The target is an FP protein N-terminal domain-containing protein from Obtectomera, and the sequence used here may be just one of its domains.

Target sequence: MALKDLRKVVTAVALELNVDQSDIQSIQRLPGTKTGTIQIGMKNTLARKQWIDASREKKITAGVLLPDIPREVAENRIYVREALTKYTKTLLYNAKAQLNKLFGYIWCRDGKVCVRRESNSKIYYIRSLNDIDQLLKTT

The site centres on the target's strands I38–M42 and I78–E82, flanked by loops and by helical residues such as R48, W51, K89 and Y93. The binder is a 69-residue miniprotein.

Starting binder: YSEEDAKKSITIFQYDKEYAREFAKKHGINIKAIIEEDPDEEYSYGMFKIIDENGKAYYFFADDDELIQ

In silico complex, binder last:
């Protein structure tokens, strides 16, 4: 029953994004989370990129995916993002916490934590906590 | 999971304010505001920002309930 509901959500997302479900190799609920986060293993990095790119083009809410869910959660935004390692999550958190006053843009793409001061400014890559410390010293 | 597995994986998640309230309760935070970091889809990644009654900010990932900072 829970696995059926999980596949129902994944199918609905694929239909909304107009992406191919044939590239899915695995579907599982991440253990230890209360939010119902779903991890999907893909056949290759191209399939992964196609789903992520489509998600960035089209905003999805829970009510659109599952019309029969409670109204109080129907407007919750649904995101499809790259899976991050714990190390990358740590870098992204620390970059946002320590650099947000100095860098207007802090994000992650393709497993890399990126920062820039303002639009069209140089992009810096954060590969370690030391890189954050170095940026703080030069600013 | 490994960095190689992450390169082939995606995460589907929702921003659910009730989860943020549960996180605050677990960590003893008196909430003044809950902010979803999503003014721009490209710069958002599954983080809630909670502002307590004193103006202090707390951040956490939607798929991780550990307090950072």
């Amino acid at each position: 029953m829970a696995l059926k509901d999980l596949r129902k959500v994944v199918t609905a997302v694929a239909l909304e994004l107009n992406v191919d479900q044939s590239d899915i190799q695995s579907i599982q609920r991440l253990p230890g989370t209360k939010t119902g986060t779903i991890q999907i293993g893909m056949k290759n990095t191209l399939a992964r990129k196609q789903w992520i790119d489509a998600s960035r083009e089209k905003k999805i809410t829970a009510g659109v995916l599952l019309p029969d869910i409670p109204r109080e959660v129907a407007e919750n935004r649904i995101y499809v993002r790259e899976a991050l390692t714990k190390y990358t999550k740590t870098l992204l958190y620390n970059a946002k916490a320590q650099l947000n006053k100095l860098f207007g843009y802090i994000w992650c793409r393709d497993g890399k934590v990126c920062v820039r001061r303002e639009s069209n400014s140089k992009i810096y890559y954060i590969r370690s906590l030391n890189d954050i410390d170095q940026l703080l010293k030069t600013t | 999971y490994s960095e190689e597995d992450a390169k082939k994986s995606i995460t589907i998640f929702q921003y659910d304010k009730e989860y943020a309230r549960e996180f605050a309760k677990k960590h003893g935070i008196n909430i003044k505001a809950i902010i979803e970091e999503d003014p721009d889809e490209e710069y958002s990644y599954g983080m809630f920002k909670i502002i307590d009654e004193n103006g202090k900010a707390y951040y956490f990932f939607a798929d991780d309930d550990e307090l950072i900072q």

At the start, the binder's first strand, S9–Q14, makes backbone hydrogen bonds with both target strands. Farther along, binder residues including M47, Y59 and F61 lie against the target's K89–K96 helical stretch.

All structures and binding changes here come from a model's predictions, with nothing measured in the lab. Each round applies its swaps to the baseline, the best design up to that point.

## Round 1: Y1T and F13S

If Y1T and F13S are applied, binding is predicted to stay flat. In the binder's opening loop, threonine gives up Y1's contacts with target Q39, A83 and L84. In the first strand, serine loses F13's packing against target Y79 and R81 but keeps the backbone bond to Y79. Neither ring seems essential here, and the baseline stands.

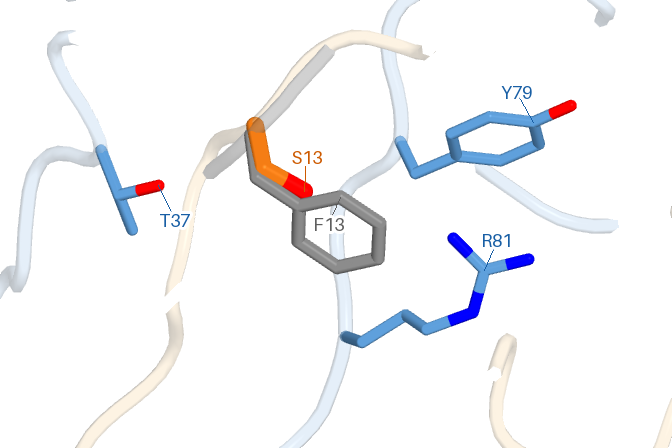
F13S beside target T37, Y79 and R81, with the old side chain gray, the new one orange and target residues blue. Only one of the repeated predictions is pictured each time, with dashes for its possible hydrogen bonds; the description keeps to bonds found in a majority of the models.

## Round 2: I12M and E42D

I12M with E42D leaves predicted binding level with the baseline. Methionine keeps the strand's backbone bond to target I38 and still touches V13, trading I40 for I38, I78 and V80. This greasy patch apparently accepts either hydrophobic shape. In a binder loop, D42 retains the salt bridge to target R109 and adds one to R56, to no net benefit. Neither swap is kept.

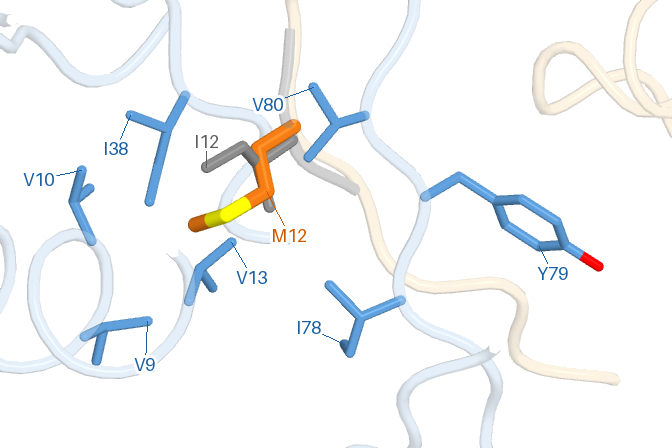
I12M near target V13, I38, I78 and V80.

## Round 3: T11I and Y59F

The T11I, Y59F variant's predicted affinity rises above the baseline. Binder T11 offered only a backbone bond to target R81; isoleucine keeps it and packs against R81 and A83. Isoleucine suits a strand and plausibly covers more nonpolar surface. In the fourth strand, F59 sheds a hydroxyl and still rests on target Y93. The credit cannot be divided, and both swaps enter the baseline.

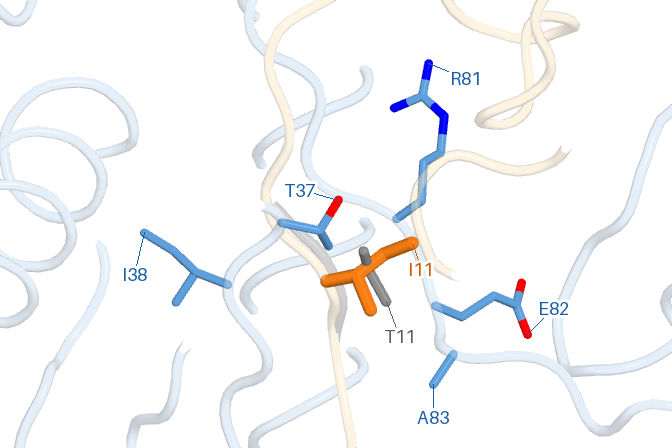
T11I beside target R81 and A83.

## Round 4: K8M and Y19F

Per the model, K8M and Y19F probably do not alter affinity. At the end of the binder's first helix, M8 keeps its backbone bond to target M42 and contact with N44, adding K43. In the second helix, F19 touches target K34 as well as T35. The lost charge and hydroxyl seem dispensable, but the baseline stays.

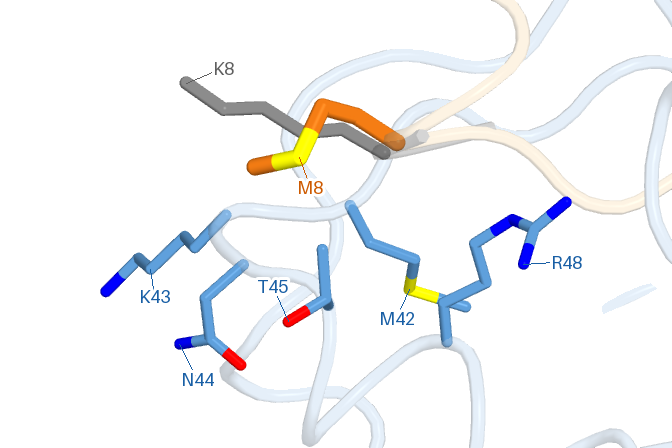
K8M alongside target M42, K43 and N44.

## Round 5: Y45I and F60L

With Y45I and F60L, the modelled complex holds as before. Binder loop residue Y45 touched target R81, E82, L84 and L92 and hydrogen-bonded to the E82 backbone; isoleucine reaches only L92. Strand position 60 has no lasting target contact either way. Tyrosine's many contacts may be worth less than they look. The baseline is unchanged.

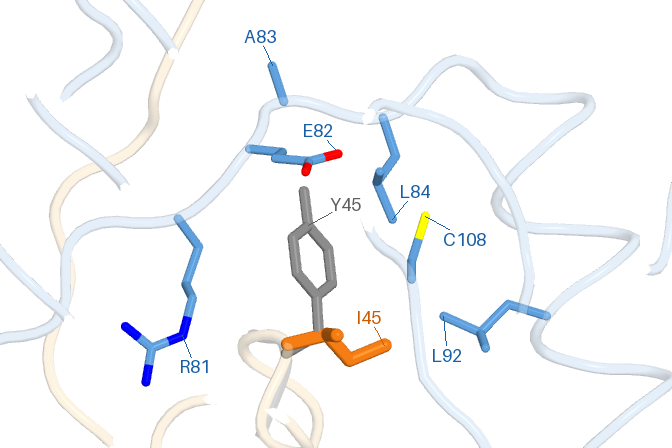
Y45I among target R81, E82, L84 and L92.

## Round 6: I12H and Y15Q

If I12H and Y15Q are applied, binding is expected to go down. The binder shifts: H12 leaves target V13, I38 and I40 to hydrogen-bond with Y79 and R81. Just past the strand, Q15 loses the backbone bond to target R77 and packing on Y79, touching T35 instead. Polar histidine may suit the greasy patch less than isoleucine or methionine, though the missing tyrosine could matter too. Both are discarded.

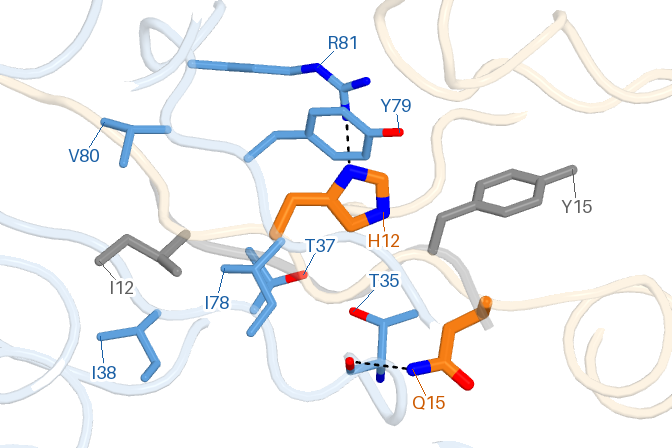
I12H and Y15Q with target T35, I38, Y79 and R81.

## Round 7: Y19H and Y45A

Y19H with Y45A gives no predicted change from the baseline. Binder Y19 rested on target T35, whereas histidine only grazes T35 and T37. Alanine at 45 forfeits tyrosine's hydrogen bond and merely brushes target L84 and L92. Alongside rounds 4 and 5, this suggests both positions are forgiving. The baseline remains.

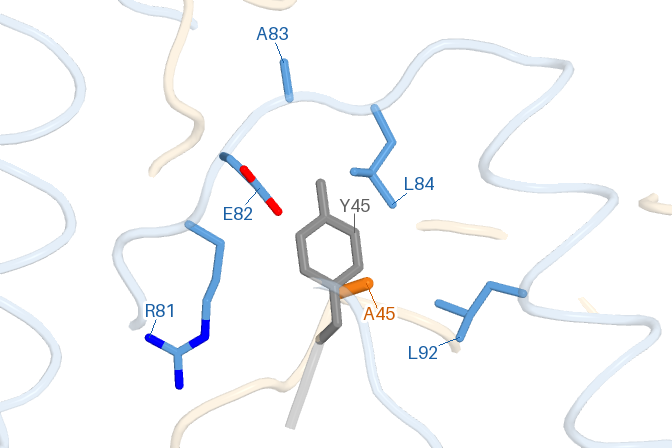
Y45A near target L84 and L92.

## Round 8: I10K and D65W

The I10K, D65W variant's predicted affinity sinks below the baseline. The model cannot place this binder confidently, so its contacts are unknown. Strand residue I10 sat among target I40, M42, R48, W51 and I52, while loop residue D65 hardly reached target G32. Burying a positive charge in that largely hydrophobic pocket is a likely problem, although the tryptophan cannot be cleared. Neither is kept.

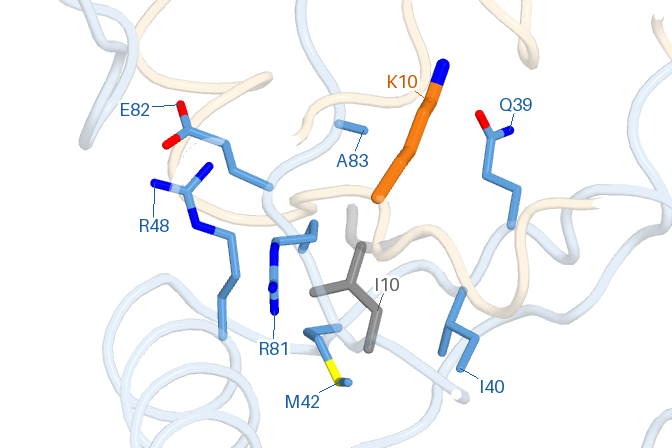
I10K with target I40, M42 and R48.

## Round 9: Q14M and I68V

Per the model, Q14M and I68V probably boost affinity. At the strand's end, binder Q14 hydrogen-bonded to target N76 and touched I78. Methionine gives up that bond and packs against T35, V73, N76 and I78, plausibly a better match for the nonpolar side chains there. In the binder's tail, V68 loses a backbone bond to target Y93 but still packs on it and adds K86. The pair joins the baseline.

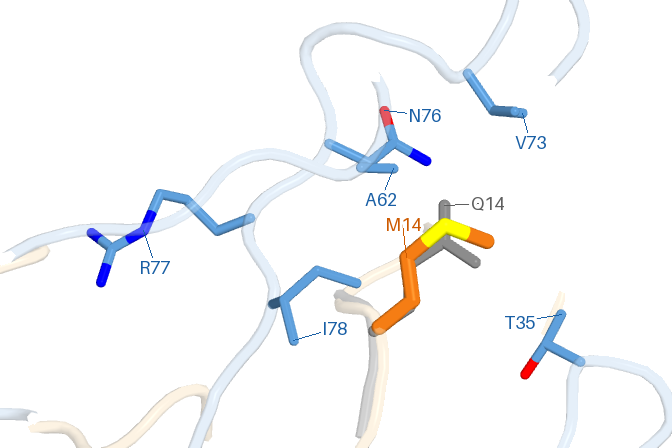
Q14M among target T35, V73, N76 and I78.

## Round 10: D16P and D64S

Owing to D16P and D64S, the modelled complex weakens sharply. Binder loop residue D64 made a salt bridge with target K89 and a hydrogen bond to Y93; short, neutral serine only brushes K89. D16 lightly touched target V73 and N76, and proline makes no stable contact. The lost charge pair may be costly, and proline may also strain its loop. Both are dropped.

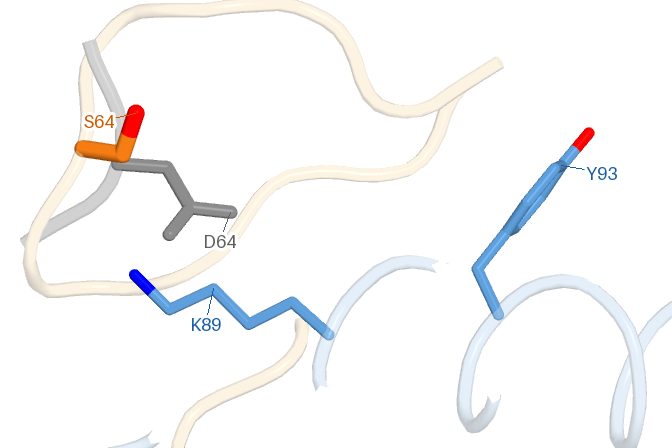
D64S beside target K89 and Y93.

## Round 11: A62Y and D64N

If A62Y and D64N are applied, predicted binding goes down. Binder A62 only skimmed target T33 and T37; tyrosine packs on T35 and makes backbone hydrogen bonds to T35 and T37. N64 resembles aspartate in shape but loses the links to target K89 and Y93. Two setbacks involving a neutral residue 64 suggest its charge matters, though neither isolates it. The baseline holds.

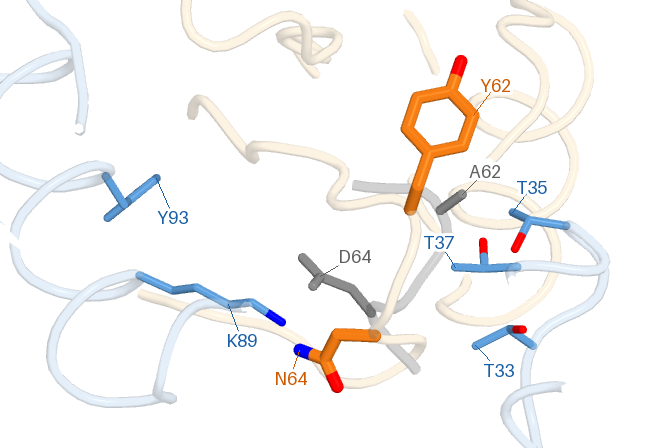
A62Y and D64N with target T35, T37, K89 and Y93.

## Round 12: Y1F and D65E

Y1F with D65E moves predicted binding up from the baseline. Binder F1 still packs on target Q39 and A83 but loses tyrosine's contact and hydrogen bond with L84. Loop position 65 has no persistent target contact as either acid, and binder Q69 newly touches target Y93. The contacts do not really explain the gain. Both swaps are carried forward.

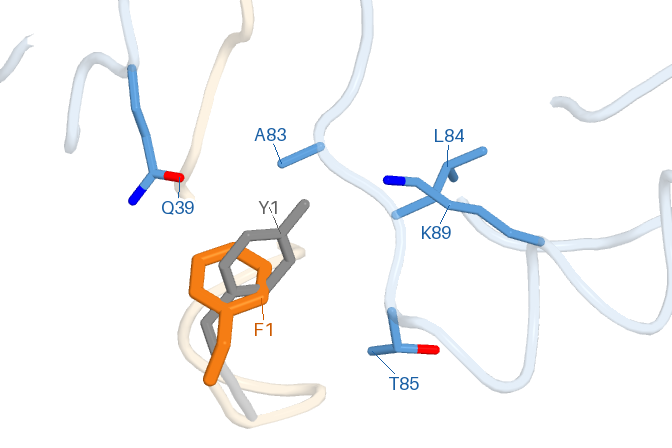
Y1F beside target Q39, A83 and L84.

## Round 13: I11Y and E42G

The I11Y, E42G variant's predicted affinity falls far below the baseline. Binder Y11 keeps the backbone bond to target R81 but no longer packs on it, extending toward L30 and T37. E42 has no regular target contact in this baseline, and glycine just grazes target W107 and C108. The ring may be too bulky, or glycine may loosen its loop. Neither is retained.

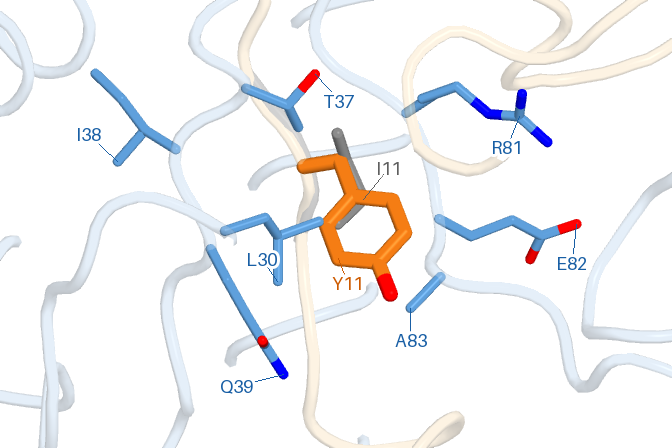
I11Y among target L30, T37, Q39, R81 and A83.

## Round 14: K8R and E42G

Per the model, K8R and E42G probably leave affinity unchanged. Binder R8 preserves lysine's contacts and adds hydrogen bonds to target Q25 and the M42 backbone, while position 42 stays clear of the target. Glycine thus looks tolerable, unless arginine masks a cost, which shifts suspicion for round 13 toward I11Y. The baseline stays.

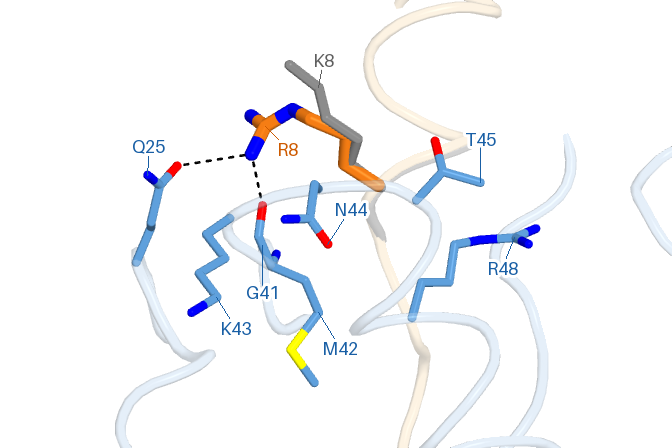
K8R near target Q25, M42 and N44.

## Round 15: E42G and S44D

With E42G and S44D, the modelled complex weakens. Binder loop residue S44 had no settled contact; aspartate forms salt bridges with target R56 and R109, and G42 brushes W107. However, binder Y43 leaves target Y105 and W107, and binder Y45 loses its hydrogen bond to R56. The new charge pairs may come at the expense of neighbouring packing. Both swaps are set aside.

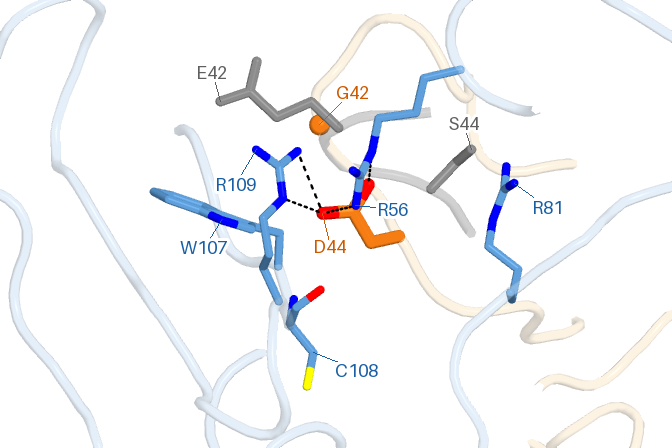
S44D and E42G near target R56, W107 and R109, with the old binder laid onto the new pose.

## Round 16: Y15A and E42G

If Y15A and E42G are applied, binding is predicted to drop steeply. Binder A15 keeps its backbone bonds to target N76 and R77 and still touches Y79, while G42 comes into light contact with target R56. So small a contact change explains little. Given round 14, the likelier cause is the missing ring, which can cover far more of Y79 than a methyl group. The baseline is kept.

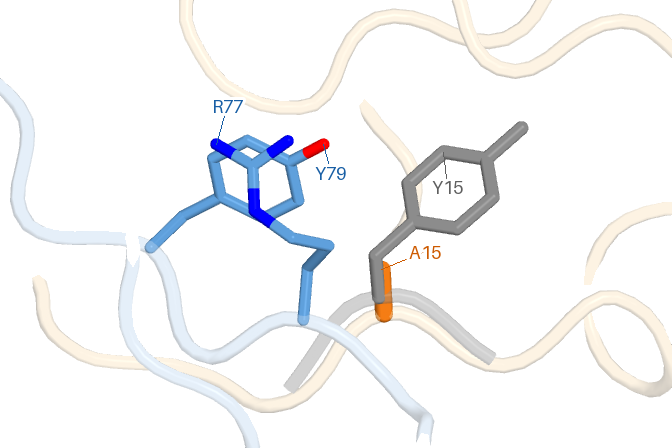
Y15A beside target R77 and Y79.

## Round 17: D63Y and V68A

D63Y with V68A puts predicted binding far below the baseline. Binder loop residue D63 formed salt bridges with target R81 and K89; tyrosine replaces these with packing on L30, T37 and K89. Alanine at 68 loses valine's hold on target K86 and Y93. Either the missing charge or the smaller side chain could be responsible, and both swaps are rejected.

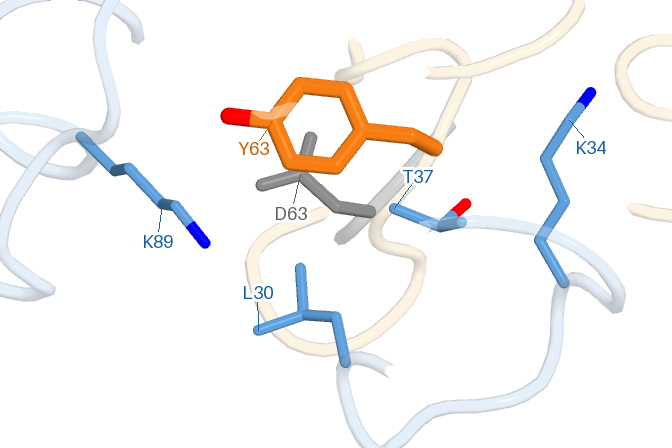
D63Y near target L30, T37 and K89, with the old binder laid onto the new pose.

## Round 18: I11Y and M47T

The I11Y, M47T variant's expected affinity sinks far below the baseline. Binder Y11 again trades packing on target R81 for L30 and T37. Binder loop residue M47 spanned target L92, Y93 and K96, but shorter threonine reaches only K96. A second large drop involving I11Y strengthens the case against that ring, though M47T may contribute. Neither is adopted.

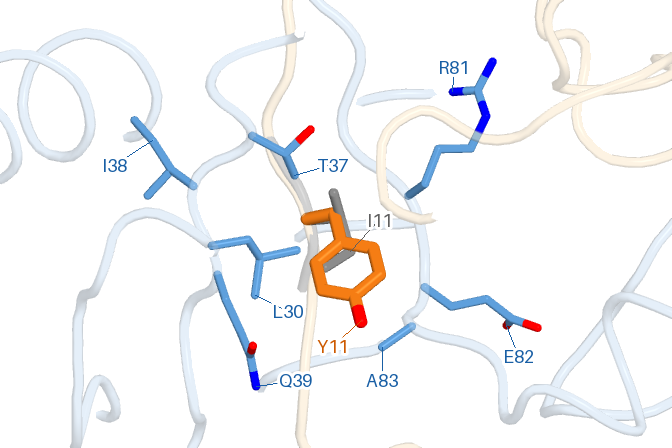
I11Y with target L30, T37, R81 and A83.

## What the target wants

The best design is the round 12 baseline, carrying Y1F, T11I, Q14M, Y59F, D65E and I68V. It is predicted to bind far better than the start, with a confidently modelled interface.

Final binder: FSEEDAKKSIIIFMYDKEYAREFAKKHGINIKAIIEEDPDEEYSYGMFKIIDENGKAYFFFADDEELVQ

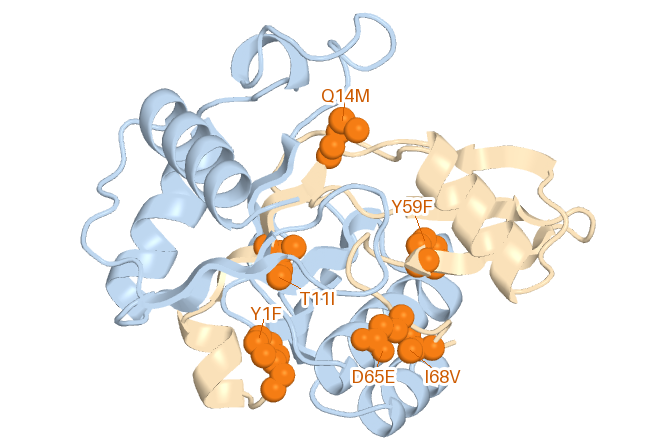
The final complex, with the target pale blue, the binder pale orange and side chains that differ from the start as orange spheres.

Because swaps came in pairs, lessons about single positions are inferences. The predictions favor a binder strand hydrogen-bonded to both target strands and lined with hydrophobic side chains: I10 in the pocket by target W51, I11 against target R81 and A83, isoleucine or methionine at 12, and M14 by target V73 and I78. They also favor keeping binder Y15 against target Y79.

Along the target's K86–A97 stretch, they favor nonpolar packing from binder M47, F59 and V68 around target Y93, with aspartates at binder 63 and 64 answering target R81 and K89. Binder positions 8, 13, 19, 42 and 45 appear more tolerant.

The predictions argue against charged or polar residues at binder 10 and 12, tyrosine at 11, shrinking 15, 47 or 68, and neutralizing 63 or 64. Proline at 16 and aspartate at 44 are also suspect, the latter despite the salt bridges it adds.